Substitutions in a minibinder against a Streptomyces VVA0879 family protein

The starting design was a 72-residue minibinder with three helices, each of which touched its target, a VVA0879 family protein from Streptomyces. All structures and binding effects described here were inferred by computation, not observed experimentally.

Target sequence: MNGEPRVLTQDELWAEARERFGQAPQDWAFQCPSCGDIATGHDIRQALLHHPRKAEGLSRDAEYTEVLGQECIGRVLGKTAGRGCQYAAFGFIHGPWQVAIPYRTKPMYCFPLAPAPAGEQGAGQ

Starting binder sequence: NFFEEERKENERIRRELERQIRELRRRLRNDPEGRRAIEIAEHALERSSGYGFSLFMLLMINEIIERLRRQQ

Computed backbone of the complex, before any changes:
């Protein structure tokens, strides 16, 4: 549903995520606007455990919070995994959602939150 | 170029967040829960590179800062 452009504050994004998925970001799901893959923070964390990469510019391994909402899980799993794609919402490539952050001059792009899991919000989306 | 402008913006943001964290640390020196929250924000900032903050890193740090400011 929410593949359309949106501009949100942090409070708005977090309220929607918390209402839809609960308090823990590992349970929050975003949907890739390119291929439609839906991945939670937990999914990303598991992908990184099996396909480690370095945090940009650092010697430490990347954590799921450095991927969630901005990179499709396929970027972690690789092109042959049969899931996800290579899409990312940074640089010149945009996500449909923008999050305003008070101390940035420009908003940050991200993926839309995925729809709520079936069964709690009903059908018919 | 685009990437160089993003790096400059990220460096400015880092300096501003460090300033705000230092201020809150001083104000909350006698508040154990507040100090624990600031330590989480400090850790997140230390783990970020100057090349770019991830969305969630900035959101987590900002959430902590705003929550602690509203408590005062």
């Amino acid at each position: 549903m929410n593949g359309e452009p949106r501009v949100l504050t942090q409070d708005e994004l977090w309220a929607e995520a918390r209402e839809r998925f609960g308090q823990a970001p590992q349970d929050w799901a975003f949907q890739c606007p390119s291929c439609g893959d839906i991945a939670t923070g937990h999914d990303i964390r598991q992908a990184l455990l099996h396909h480690p990469r370095k945090a940009e510019g650092l010697s430490r391994d990347a954590e799921y919070t450095e991927v969630l909402g901005q990179e499709c899980i396929g970027r972690v799993l690789g092109k042959t995994a049969g899931r996800g794609c290579q899409y990312a919402a940074f640089g010149f490539i945009h996500g449909p959602w923008q999050v305003a952050i008070p101390y940035r001059t420009k908003p940050m792009y991200c993926f839309p939150l995925a729809p709520a899991p079936a069964g709690e919000q009903g059908a018919g989306q | 170029n685009f990437f160089e402008e993003e790096r400059k913006e990220n460096e400015r943001i880092r300096r501003e967040l460090e300033r705000q964290i230092r201020e809150l640390r001083r104000r909350l020196r006698n508040d154990p829960e507040g100090r624990r929250a600031i330590e989480i924000a400090e850790h997140a900032l230390e783990r970020s590179s100057g090349y770019g903050f991830s969305l969630f890193m900035l959101l987590m740090i900002n959430e902590i800062i705003e929550r602690l400011r509203r408590q005062q």

Binder helix 1 lay along the target loop containing Tyr103, Arg104 and Thr105, while the end of helix 2 met another target loop at Glu56, Arg60 and Glu63. Helix 3 began with Leu55 and Phe56, which rested on a largely nonpolar target surface including Trp28, Phe30, Val99 and Met108. Each variant was built on and compared with the best design so far, called the parent sequence.

The first variant, p.Glu6Arg with p.Ile13Trp and p.Glu63Asp, was predicted to weaken binding. Glu6 and Glu63 of the binder had formed salt bridges with target Arg104 and Arg18, respectively, and Ile13 had rested against target Tyr103 and Arg104. The variant could not be placed reliably, so charge repulsion and crowding remained only possible causes.

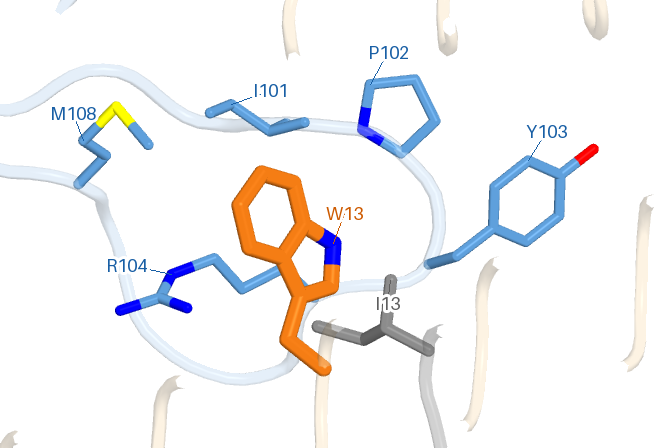
The p.Ile13Trp site near target Tyr103 and Arg104, with the old side chain gray, the new one orange and target residues blue. Dashes in these pictures mark polar contacts in a single prediction; the text counts only contacts that most of the models share.

Combining p.Arg12Thr, p.Leu59Phe and p.Asn62Met left predicted affinity about level, and the parent sequence stayed. The binder lost hydrogen bonds from position 12 to the target Tyr103 backbone and from positions 59 and 62 to target Gln10. New contacts with target Lys106, including a salt bridge from binder Glu5, may have compensated.

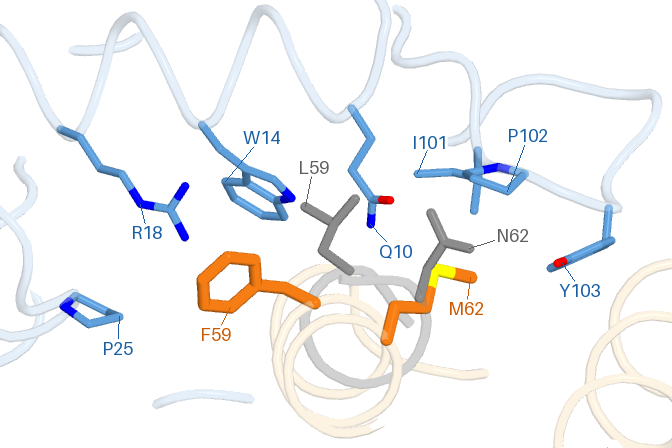
The p.Leu59Phe and p.Asn62Met sites with target Gln10, Trp14 and Pro102.

With p.Phe2Glu, p.Gly50Arg and p.Tyr51Lys, predicted affinity rose, and this variant became the parent sequence. Position 2 gave up its packing against target Gly91 and Phe92, Arg50 found no lasting partner, and Lys51 only grazed target Glu56, where the tyrosine had rested. These contacts did not explain the gain.

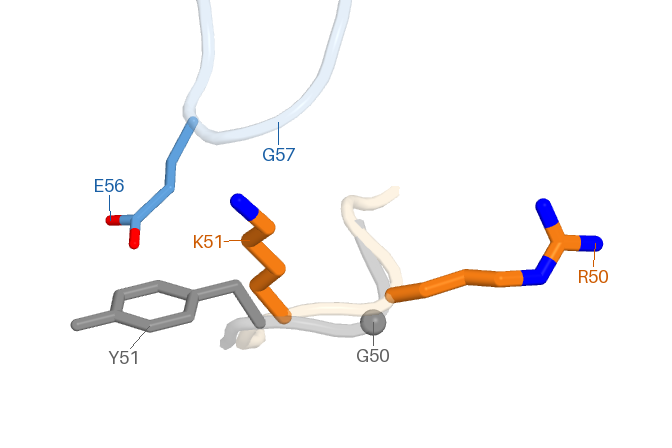
The p.Tyr51Lys and p.Gly50Arg substitutions beside target Glu56 and Gly57.

A variant carrying p.Ser49Ala and p.Arg70Asn underperformed in silico. Alanine lacked the hydroxyl with which Ser49 had bonded to the target Glu56 backbone, while position 70 had no stable contact in either form. Binder Leu59 also lost contacts with target Gln10 and Ile101, so the cost may have been partly indirect.

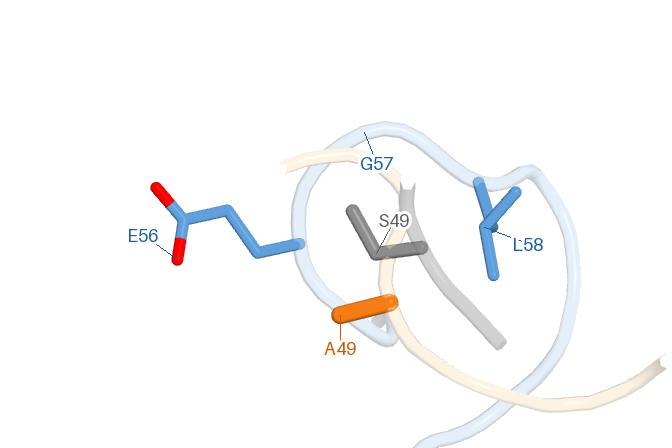
The p.Ser49Ala site alongside target Glu56, Gly57 and Leu58.

Predicted affinity fell sharply with the pairing of p.Ser54Gln and p.Met60Tyr.

Ser54, in the binder loop before helix 3, had hydrogen-bonded to the backbone of target Thr65, and Met60 had packed against the same threonine. No dependable arrangement of the complex emerged. Either larger side chain might have prevented a close fit.

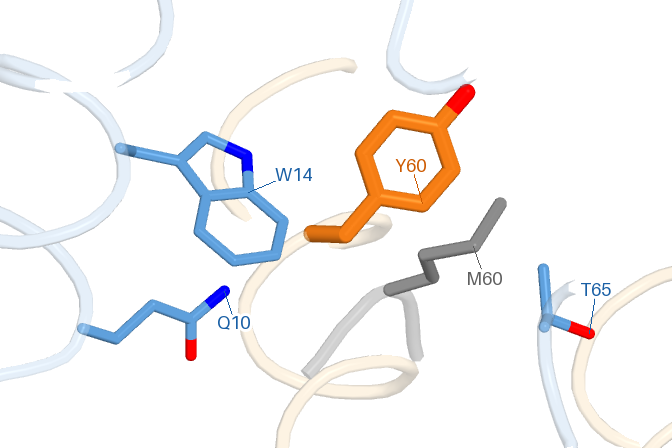
The p.Met60Tyr substitution near target Gln10, Trp14 and Thr65, with the variant laid onto the earlier design's pose.

Together, p.Glu6Trp and p.Arg47Phe were predicted to be damaging. Binder Glu6 had paired with target Arg104, and binder Arg47 with target Glu63. Neutral aromatic rings could not supply those salt bridges, although the variant's placement was too uncertain to show what they did instead.

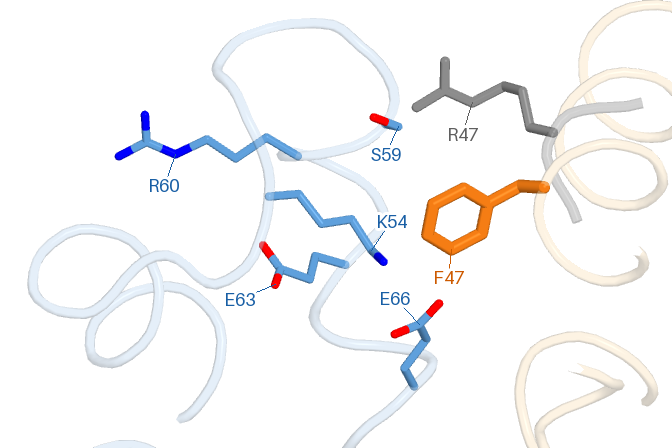
The p.Arg47Phe site with target Arg60, Glu63 and Glu66.

The set p.Phe3Ala, p.Glu6Lys and p.Leu55Met was predicted to be tolerated but was not adopted. Met55 preserved the leucine's contacts with target Gln70, Val99, Met108 and Cys110, as suited a similarly sized nonpolar residue. Ala3 lost contact with target Phe92 and Lys6 with target Arg104, suggesting that loss of the Glu6 salt bridge alone did not explain the earlier setbacks.

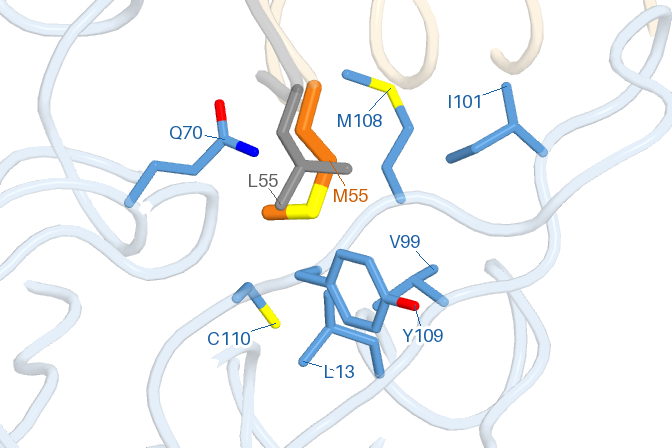
The p.Leu55Met substitution among target Gln70, Val99, Met108 and Cys110.

Introducing p.Phe56Met and p.Glu63His was predicted to strengthen binding, and both entered the parent sequence. Met56 kept target Trp28, Thr65 and Leu68 as neighbors, exchanging Trp14 and Phe30 for Pro25. His63 replaced a salt bridge to target Arg18 with packing and a hydrogen bond to target Trp14. Either the flexible methionine or the histidine ring could have improved the fit.

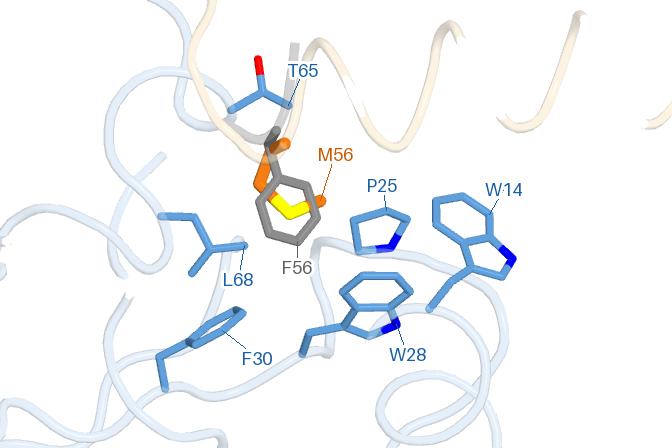
The p.Phe56Met site with target Pro25, Trp28, Phe30 and Leu68.

When p.Ser54Gly was combined with p.Leu58Phe, predicted affinity fell. Gly54 lost the hydrogen bond to the target Thr65 backbone, whereas Phe58 retained packing against target Ile101 and Met108 and also reached Arg104. The missing hydroxyl and a looser binder loop offered a plausible explanation, though the ring's bulk could also have contributed.

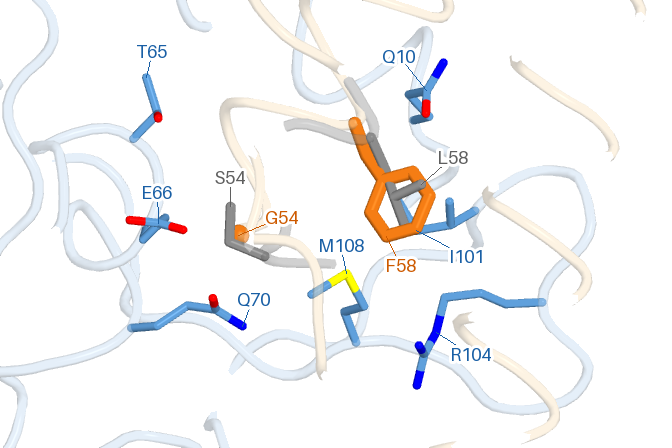
The p.Leu58Phe and p.Ser54Gly sites with target Thr65, Ile101, Arg104 and Met108.

The substitutions p.Glu9Tyr and p.Arg47Lys were predicted to weaken binding. Tyr9 kept a hydrogen bond to target Thr105 but lost those to the backbone of target Thr105 and Lys106. Lys47 maintained the salt bridge to target Glu63 while releasing target Arg60. Each thus reproduced only part of its predecessor's polar network.

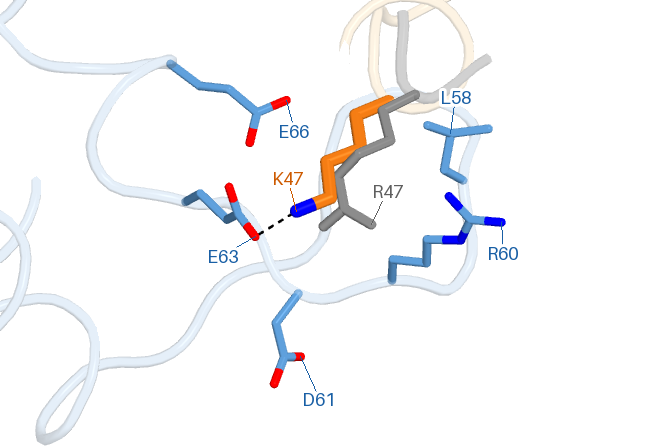
The p.Arg47Lys substitution near target Arg60, Asp61, Glu63 and Glu66.

A variant with p.Glu5Lys, p.Asn62Ser and p.His63Arg underperformed in silico. The shorter Ser62 no longer hydrogen-bonded to target Gln10. Arg63 still lay against target Trp14 but lost the hydrogen bond and brought positive charge close to target Arg18. These changes may have outweighed a new salt bridge between binder Glu2 and target Lys106.

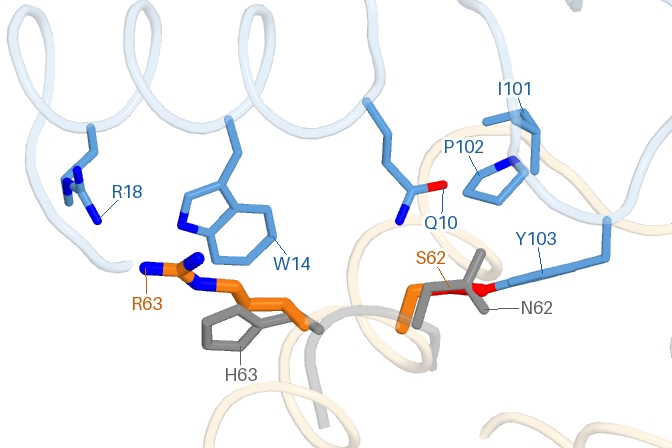
The p.Asn62Ser and p.His63Arg sites with target Gln10, Trp14 and Arg18.

After p.Ser49Asn and p.Lys51Leu, predicted affinity was essentially unchanged, and the parent sequence was retained. Both positions still packed against target Glu56. Leucine could not continue the lysine's salt bridge to that residue, which suggested that the pairing contributed little.

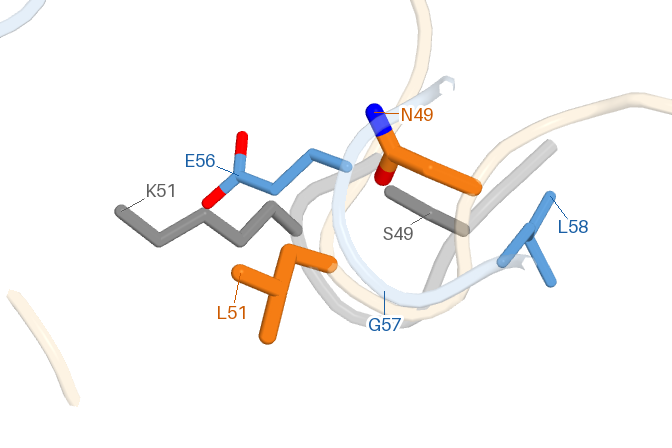
The p.Ser49Asn and p.Lys51Leu substitutions beside target Glu56, Gly57 and Leu58.

The pair p.Glu16Ile and p.Leu58Gln was predicted to be advantageous and was carried forward. Ile16 offered a nonpolar surface to target Tyr103, where glutamate had packed before. Gln58 preserved contact with target Ile101 and Met108 while its amide added a hydrogen bond to target Arg104, apparently suiting a site of mixed character. Binder His43 also engaged target Glu63, and neither substitution could be credited alone.

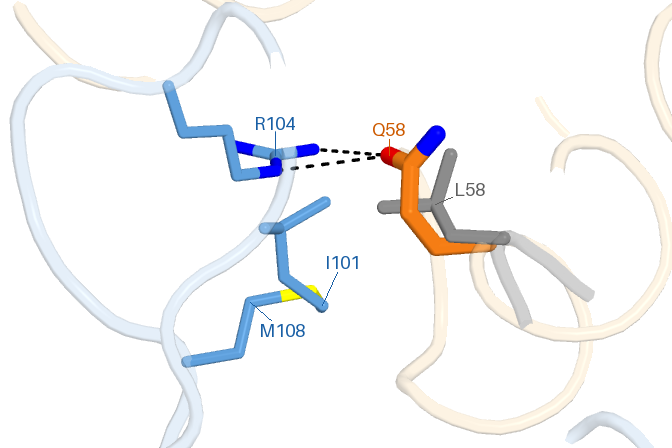
The p.Leu58Gln site with target Ile101, Arg104 and Met108.

With p.Glu9Ile and p.Gln58Asn, predicted affinity fell steeply. Ile9 could form neither the glutamate's salt bridge to target Arg104 nor its hydrogen bonds to target Thr105. Asn58, one methylene shorter than glutamine, lost target Arg104 and Met108. Binder Arg12, Ile16 and Gln20 also let go of target Tyr103, suggesting a wider loosening of helix 1.

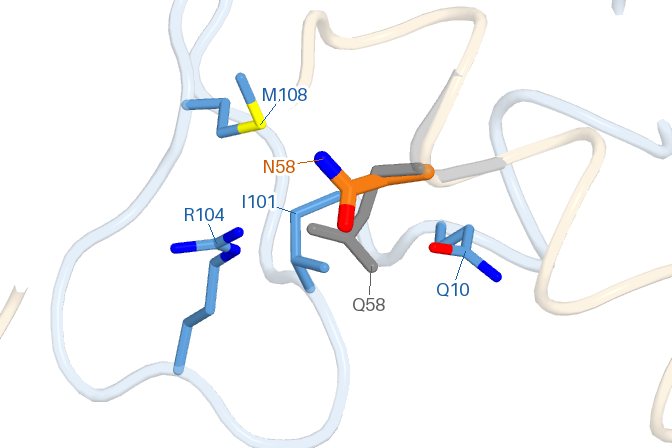
The p.Gln58Asn substitution near target Ile101, Arg104 and Met108.

Combining p.Leu55Ser, p.Met57His and p.Gln58Leu was predicted to weaken binding greatly. Leu55 had contacted target Gln70, Val99, Met108 and Cys110, but the small, polar serine retained only Met108. Leu58 lost the hydrogen bond to target Arg104, while His57 gained one to target Thr65. Lost nonpolar packing at position 55 was a likely contributor, though it was not tested separately.

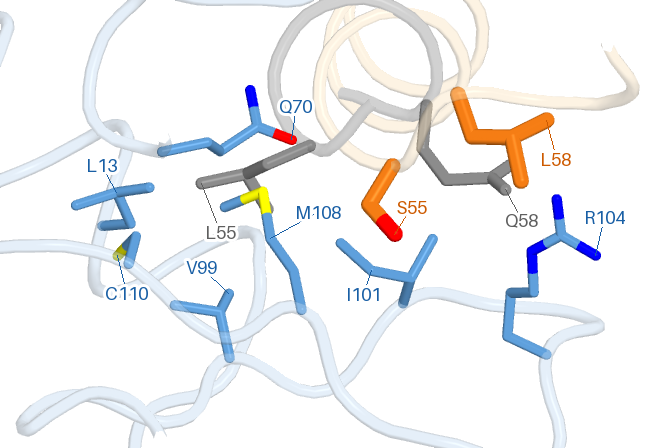
The p.Leu55Ser and p.Gln58Leu sites with target Gln70, Val99, Arg104 and Met108.

The variant bearing p.Met57Ala and p.Met60Ile outperformed in silico and became the parent sequence. Met57 had only brushed the target, so alanine sacrificed little. Ile60 extended the methionine's contact with target Thr65 to Trp14 and Pro25. This broader packing may have explained the gain, even though binder His63 lost its hydrogen bond to target Trp14.

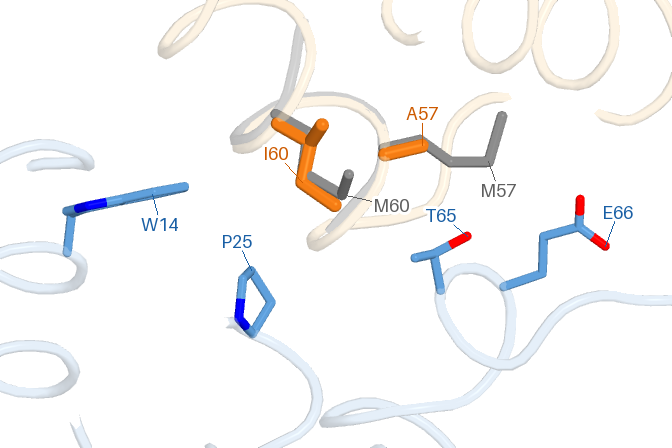
The p.Met60Ile and p.Met57Ala sites with target Trp14, Pro25, Thr65 and Glu66.

Together, p.Glu5Leu and p.Arg12Tyr were predicted to be neutral and were not kept. The salt bridge from Glu5 to target Lys106 and the hydrogen bond from Arg12 to the target Tyr103 backbone disappeared without replacement. Both seemed dispensable, perhaps because water competes well for such polar groups.

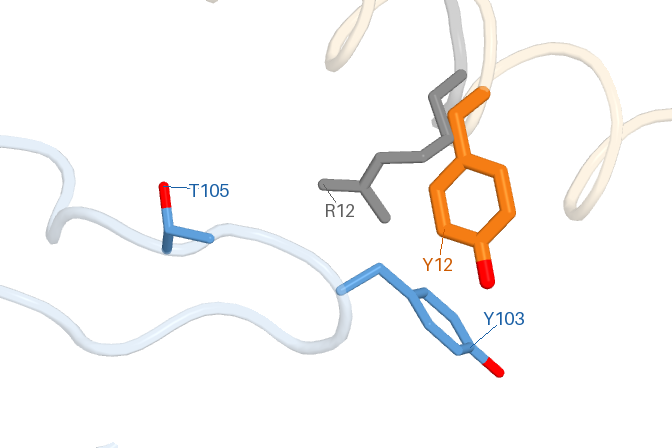
The p.Arg12Tyr substitution beside target Tyr103 and Thr105.

For p.Glu33Ala with p.His43Tyr, predicted affinity held roughly steady, leaving the parent sequence in place. Position 33 had no lasting target contact either way. Tyr43, another ring capable of hydrogen bonding, reproduced the histidine's interactions with target Glu63 and added packing against target Arg60.

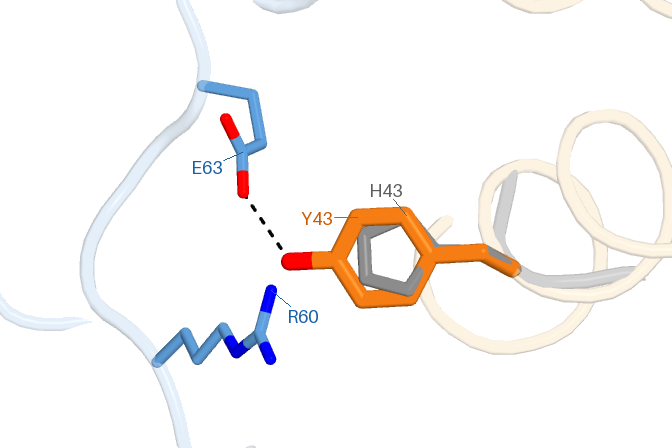
The p.His43Tyr site with target Arg60 and Glu63.

The combination of p.Arg14Ala, p.Leu45Val and p.Ser49Lys was predicted to be tolerated, without displacing the parent sequence. None of these positions held a persistent target contact before or after. Binder Arg50 lost its packing against target Leu58 at no evident cost.

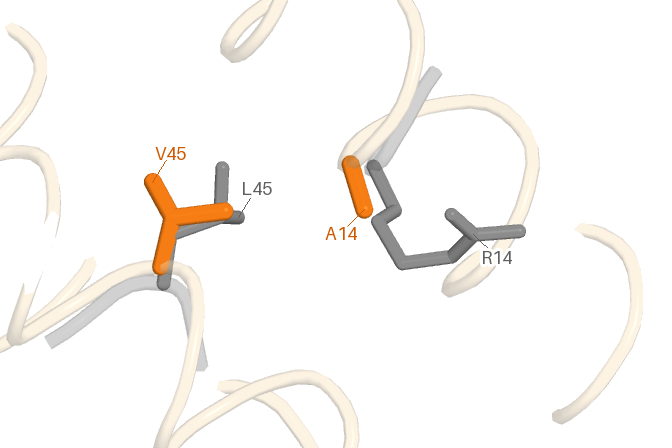
The p.Arg14Ala and p.Leu45Val sites, with no target residue close enough to be drawn.

The best design overall was the parent sequence established by p.Met57Ala and p.Met60Ile, which also carried p.Phe2Glu, p.Glu16Ile, p.Gly50Arg, p.Tyr51Lys, p.Phe56Met, p.Leu58Gln and p.Glu63His. It far outperformed the starting design in silico, and its interface was predicted with confidence.

Final binder sequence: NEFEEERKENERIRRILERQIRELRRRLRNDPEGRRAIEIAEHALERSSRKGFSLMAQLIINHIIERLRRQQ

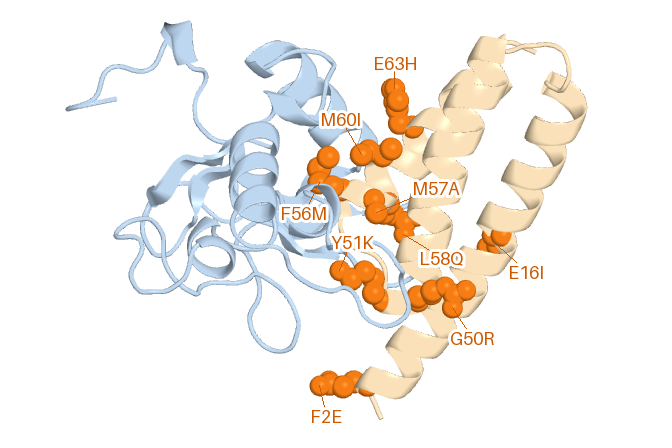
The whole final complex, with the target pale blue, the binder pale orange and side chains that differ from the start as orange spheres.

The predictions favored a nonpolar core on binder helix 3: leucine or methionine at 55 against target Val99, Met108 and Cys110, methionine at 56 against target Trp28 and Leu68, and isoleucine at 60 against target Trp14 and Pro25. Around it, they favored polar side chains of suitable reach, with Ser54 bonding to target Thr65, Gln58 to target Arg104 and Asn62 to target Gln10, and with His63 resting on target Trp14. On the other helices, the preferred design placed Glu9 at target Arg104 and Thr105, isoleucines 13 and 16 on target Tyr103, and Arg47 at the acidic target residues Glu63 and Glu66.

Because substitutions always came in groups, these individual preferences remained inferences. Binder positions 12, 43 and 51 appeared permissive. The predictions argued against a small polar residue at 55, replacing Ser54 or Glu9, shortening Gln58, and placing positive charge at binder position 63 beside target Arg18.